Let's begin with an aspartate. It sat on a strand of our target, a protease inhibitor I42 family protein from Chishuiella sp., offering a negative charge and hydrogen-bond acceptors a short way from the edge of a sheet. Our binder was a 63-residue minibinder. All the structures and outcomes here came from computation, and none from experiment.

The target sequence: MKKVLLTLGIGAMISSCATNQKNSNTINLDDVKTEKTIHLNNGEEVDFTITTNPTTGYDWTTTVPNDCNVAIVNEAITSDNKTGAIGAPSKKTYKIKANKNGECIIRFDYKRSWEDTVENTKQIKFIVK

The starting binder: EIRDIYVKKDGYYFKFIMIEEGEEINLYDLLYGEFDEEKRKILYEIKEWLKKLYKKKFKLFIP

That aspartate was the target's D47. In the starting model, the binder's first strand paired with the target's edge strand, through backbone hydrogen bonds to E75, I77 and S79. Beside it, the binder's helix presented W49 and L53 to the face around D47. Every change below was made in the binder, and the starting design served as the first lead.

## I5R + D10R + W49Y

Predicted affinity fell sharply with I5R + D10R + W49Y, and the model could no longer place the binder reliably. W49 had hydrogen-bonded to the target's D47 while lying against N74, E75, A76, T93 and K95. Tyrosine's smaller ring may not have covered that surface. But I5R also put a charge where isoleucine had met the target's A76, so the cause was unresolved. D10 had only grazed the target's V73.

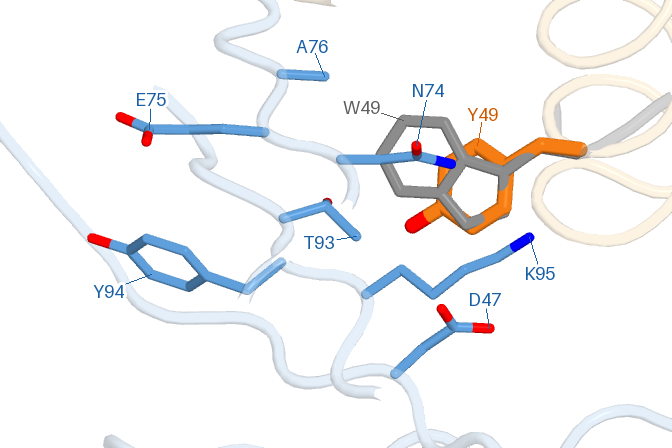
W49Y near target D47, A76 and K95, with the variant overlaid on the earlier pose; the old side chain is gray, the new one orange and the target's residues blue. Here and below, any dashes link polar atoms that lie close in one sampled model; the discussion ignores those that don't recur across predictions.

## D4T + W49H + L53Q

D4T + W49H + L53Q was predicted to be strongly deleterious, leaving no dependable pose. D4 had bonded to the target's S79 through its backbone, which threonine could also do. The helix changes were likelier causes: histidine shrank the ring at 49, and glutamine made a polar residue of the leucine resting on the target's D47 and T93.

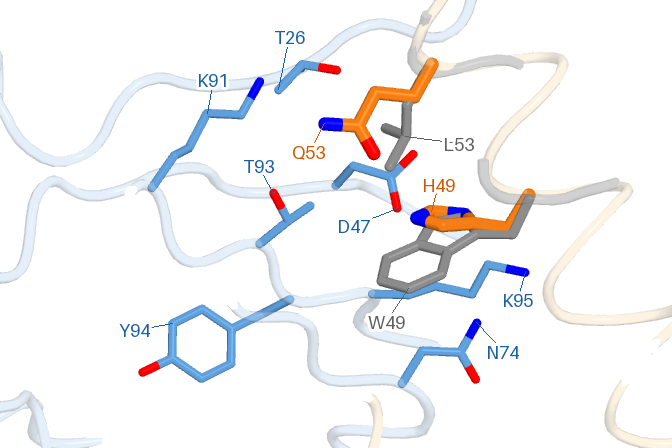
W49H + L53Q near target D47, T93 and K95, with the variant overlaid on the earlier pose.

## D10L + K52Y + L53K

With D10L + K52Y + L53K, predicted affinity dropped steeply, and the binder's position became uncertain. D10 and K52 had been marginal to the interface, whereas L53 had been packed into it. A lysine near the target's D47 might sound attractive, but burying a charge in place of leucine could cost more than it returned.

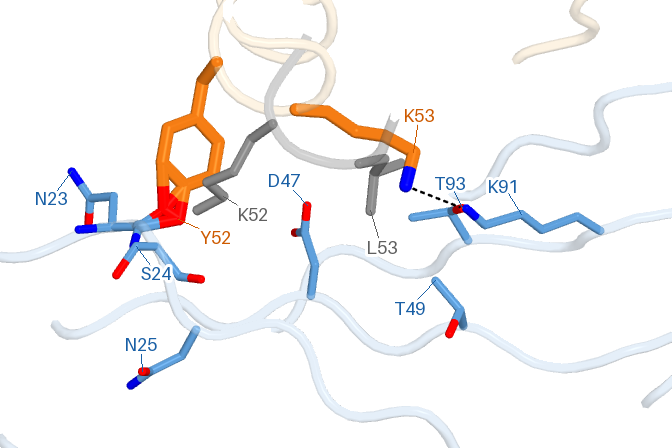
L53K + K52Y beside target S24, D47 and T93.

## I5V + K9M

The pair I5V + K9M brought a large fall in predicted affinity, with no trustworthy complex. On the binder's first strand, K9 had lain against the target's N74 and hydrogen-bonded to it. Methionine offered similar reach without a side-chain donor, while valine shortened the group facing the target's A76. Either could have mattered.

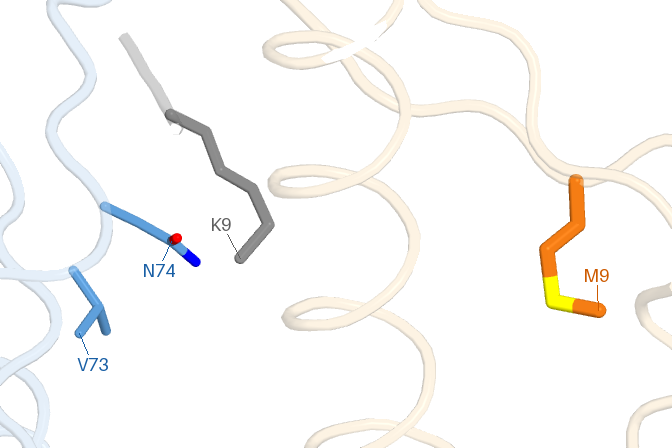
K9M near target V73 and N74, with the variant overlaid on the earlier pose.

## I5L + E48R + K52R

I5L + E48R + K52R was predicted to be neutral, so the lead stood. In a shifted pose, R52 on the helix formed salt bridges with the target's E45 and D47 and rested on S24, but it also approached the positive K95. Meanwhile L5 only skimmed the edge strand, and W49 lost its packing on the target's E75. Position 48 made no lasting contact either way. Gains and losses may have cancelled.

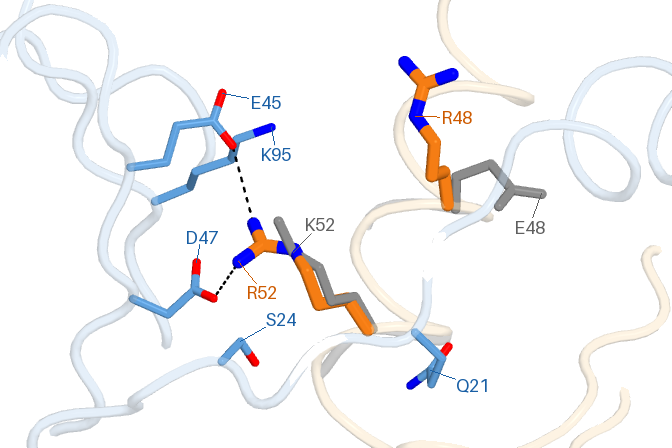
K52R + E48R with target S24, E45, D47 and K95, the old binder overlaid on the new pose.

## R3I + L53K + K55Q

Predicted affinity fell a long way for R3I + L53K + K55Q, and no reliable pose emerged. R3 had leaned on the target's T78, and K55, in a loop, on N23. This was another failure containing L53K, with different companions, which strengthened the suspicion that a charge did not suit that packing position.

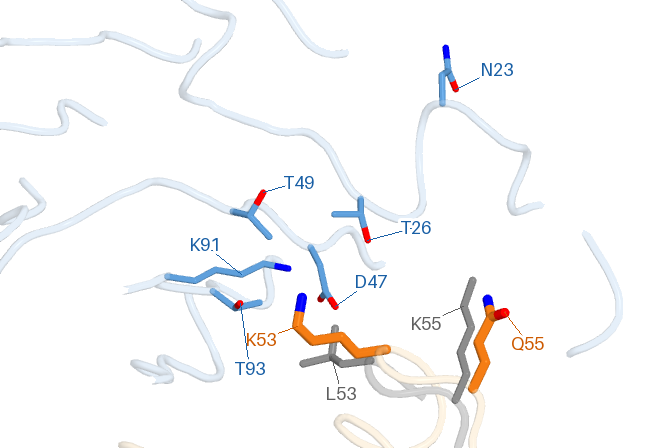
L53K + K55Q beside target N23, D47 and T93.

## Y6H + K9Q + D10S

The variant Y6H + K9Q + D10S was predicted to be highly deleterious and could not be placed with confidence. Y6 had paired with the target's I77 through its backbone, and D10 had been peripheral. Glutamine at 9 could still donate a hydrogen bond, so if that change was responsible, lysine's length or charge may have mattered at the target's N74.

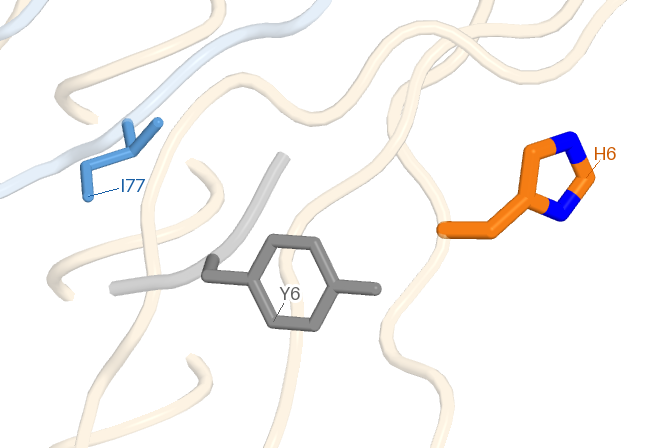
Y6H next to target I77, with the variant overlaid on the earlier pose.

## I5V + L50F + K55G

Predicted affinity rose with I5V + L50F + K55G, which became the current lead. L50 had made no regular contact, but F50 reached from the helix to the target's A76, whose small side chain plausibly left room for a ring. V5 now rested on the target's T78 instead of A76, and G55 gave up the contact with N23. As the pose adjusted, binder I2 gained a backbone hydrogen bond to the target's N81, extending the pairing.

No single change could take the credit. Still, I5V was tolerated here, which cast suspicion on K9M in the earlier pair.

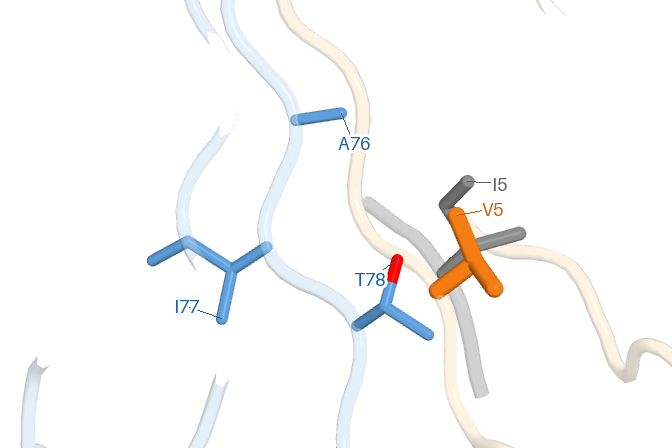
I5V alongside target A76, I77 and T78.

## W49F + L53F

W49F + L53F sent predicted affinity far below the current lead, without a dependable pose. Both positions stayed hydrophobic, so that alone was evidently insufficient. Phenylalanine lacked the indole NH that could bond to the target's D47, and a rigid ring at 53 may have crowded the target's T93.

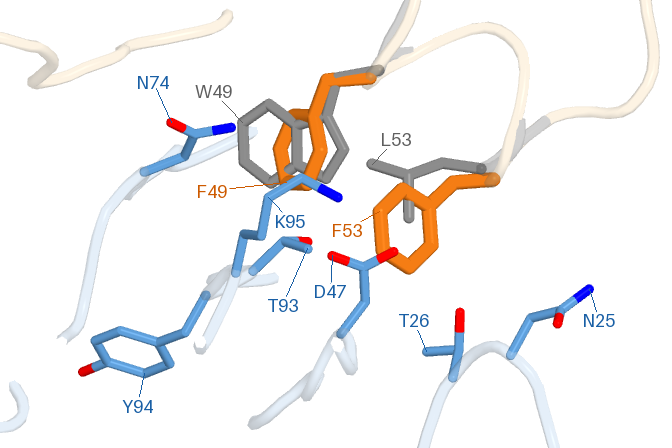
W49F + L53F near target D47, T93 and K95, with the variant overlaid on the earlier pose.

## Y6M + E34P

Y6M + E34P was predicted to be beneficial, and both changes entered the current lead. M6 kept the backbone bond to the target's I77 in a somewhat shifted pose, while loop position 34 stayed off the target. Proline may have stiffened that loop, or methionine may have suited the nonpolar I77, but the contacts did not explain the gain.

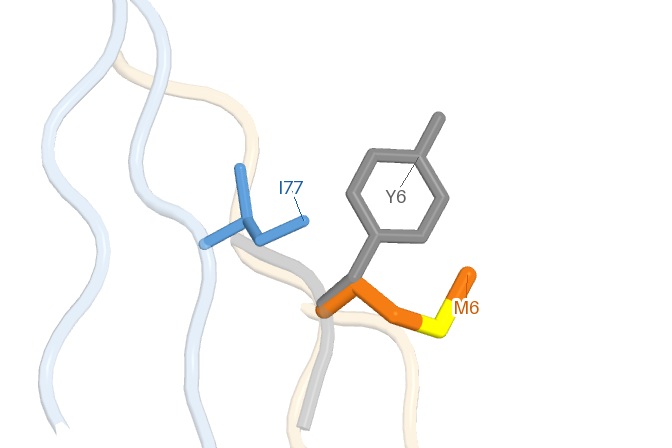
Y6M next to target I77, the old binder overlaid on the new pose.

## I2Q + Y32F + K52L

For I2Q + Y32F + K52L, predicted affinity fell. The pose moved, and Q2 still touched the target's N81 but lost the backbone bond. In the current lead, K52 had come to form a salt bridge with the target's D47 and rest on S24; uncharged leucine did neither. Either loss could have contributed. Position 32 remained away from the interface.

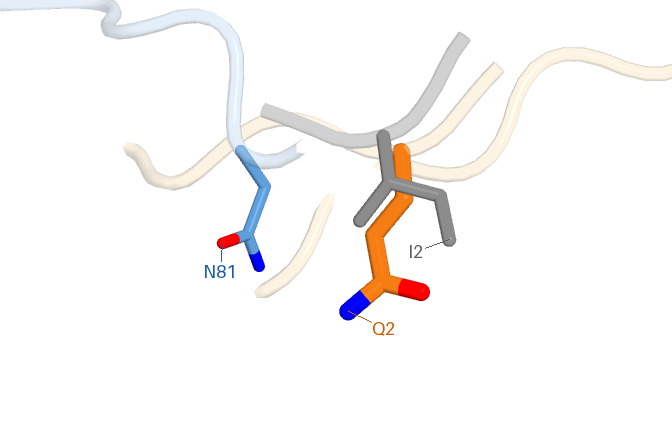
I2Q beside target N81.

## D4T + L30I + F61S

D4T + L30I + F61S was predicted to be deleterious. T4 preserved the backbone bond to the target's S79, but lost the hydrogen bond and packing that D4 had made with N81 in the current lead. Binder I2 also stopped packing there as the pose shifted. That suggested a role for the aspartate side chain, although L30I and F61S, both off the interface, could have disturbed the binder's fold.

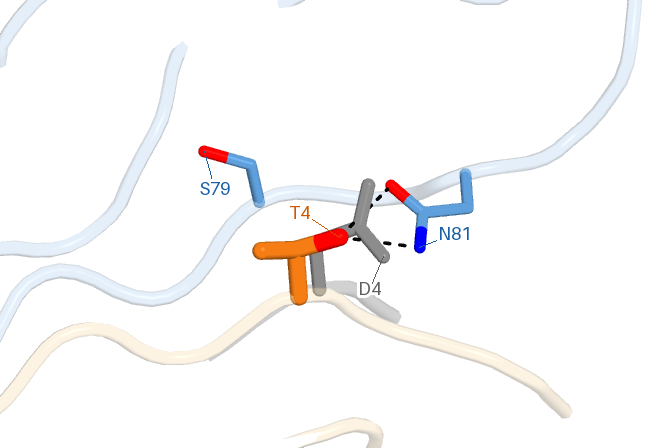
D4T with target S79 and N81.

## L31W + Y32M

A large drop in predicted affinity followed L31W + Y32M, and the binder adopted a different pose. Neither loop position held a contact with the target before or after, so contacts offered no explanation. Perhaps the bulky tryptophan upset the binder's own packing.

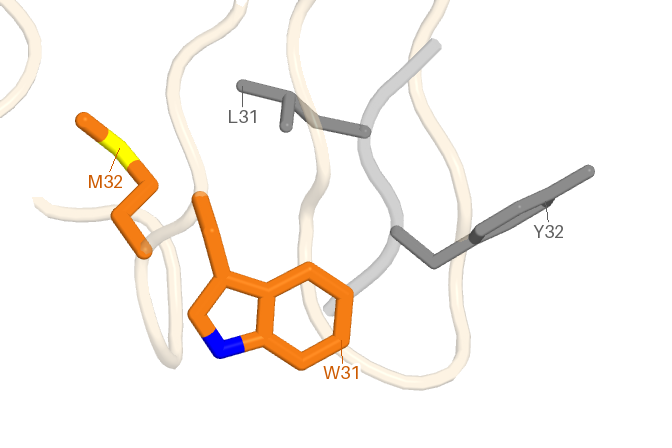
L31W + Y32M, the old binder overlaid on the new pose, with no target residue near enough to draw.

## Y32L + F35Q + K52R

Predicted affinity held about level with Y32L + F35Q + K52R, and the current lead stayed. The two loop positions remained clear of the target. In the adjusted pose, R52 merely brushed the target's S24, and the salt bridge to D47 was gone. That bridge therefore looked dispensable, at least in this combination.

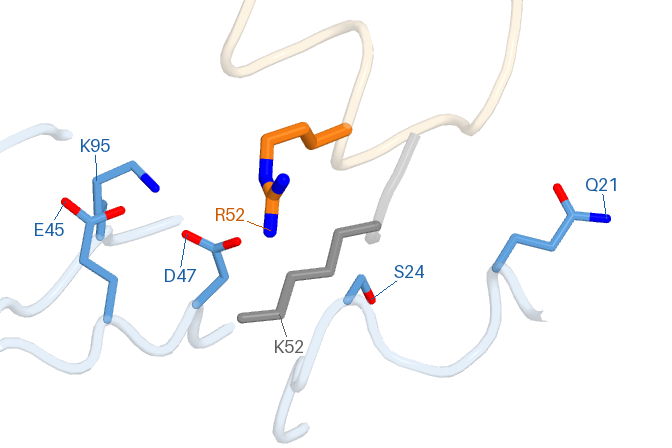
K52R near target S24, E45, D47 and K95.

## Y13E + D29Y + E48S

Y13E + D29Y + E48S raised predicted affinity and became the current lead. These positions lay on the binder's second strand, third strand and helix, and none had a persistent target contact before or after. The pose shifted, so an indirect effect on the binder's shape was possible, but the contacts left the gain unexplained.

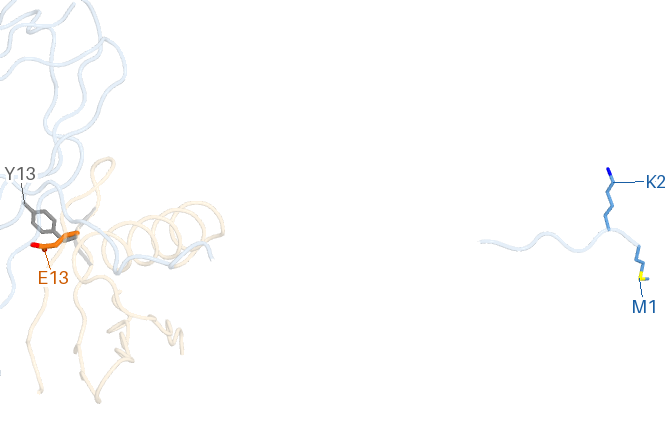
Y13E with target M1 and K2.

## I17T + W49L + G55A

I17T + W49L + G55A was predicted to be severely deleterious, and the model settled on no clear pose. I17 had only grazed the target's N81, and G55 had no regular contact. W49L was the likeliest cause, since leucine supplied neither the broad ring nor a donor for the target's D47.

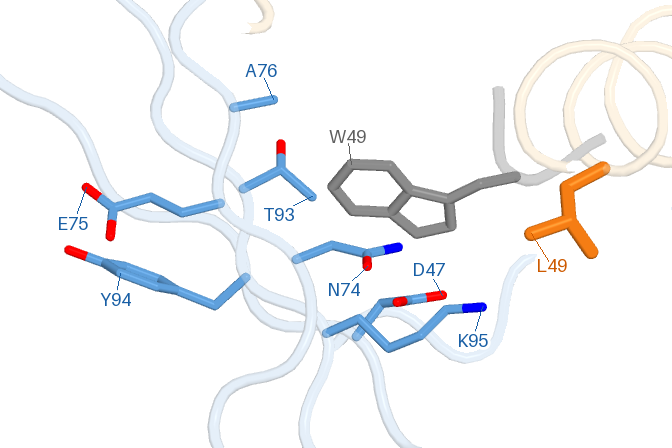
W49L near target D47, A76 and K95, with the variant overlaid on the earlier pose.

## What the target asked of a binder

The best design overall carried I5V + L50F + K55G, then Y6M + E34P, then Y13E + D29Y + E48S. Its predicted affinity was far above the start, and its interface was modelled with confidence.

The final binder: EIRDVMVKKDGYEFKFIMIEEGEEINLYYLLYGPFDEEKRKILYEIKSWFKKLYGKKFKLFIP

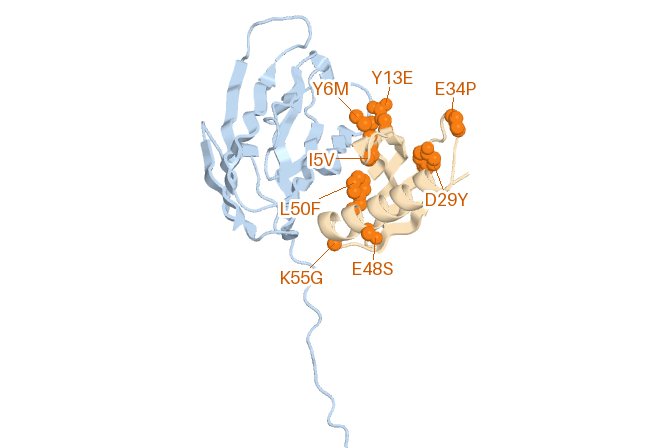
The whole final complex, with the target pale blue, the binder pale orange and side chains that differ from the start as orange spheres.

So what did the predictions favor? First came a strand paired along the target's edge, with binder positions 2, 4, 6 and 8 making backbone bonds to N81, S79, I77 and E75. Its side chains added to that pairing: I2 and D4 met the target's N81, R3 and a compact V5 rested on T78, M6 lay against I77, and K9 hydrogen-bonded to N74.

Second came a helix covering the neighbouring face. The predictions favored tryptophan at 49, a broad ring able to bond to the target's D47, with leucine at 53 against D47 and T93. Phenylalanine at 50, over the target's A76, belonged to an improving set. At 52, lysine and arginine fared similarly, and a salt bridge to D47 appeared optional.

The main things to avoid were replacements of W49, L53 or K9. Every variant containing one lost its reliable pose, although none was tested alone. The predictions also counselled against giving up the contacts at the target's N81, and against assuming that changes away from the interface were harmless, since those moved predicted affinity in both directions.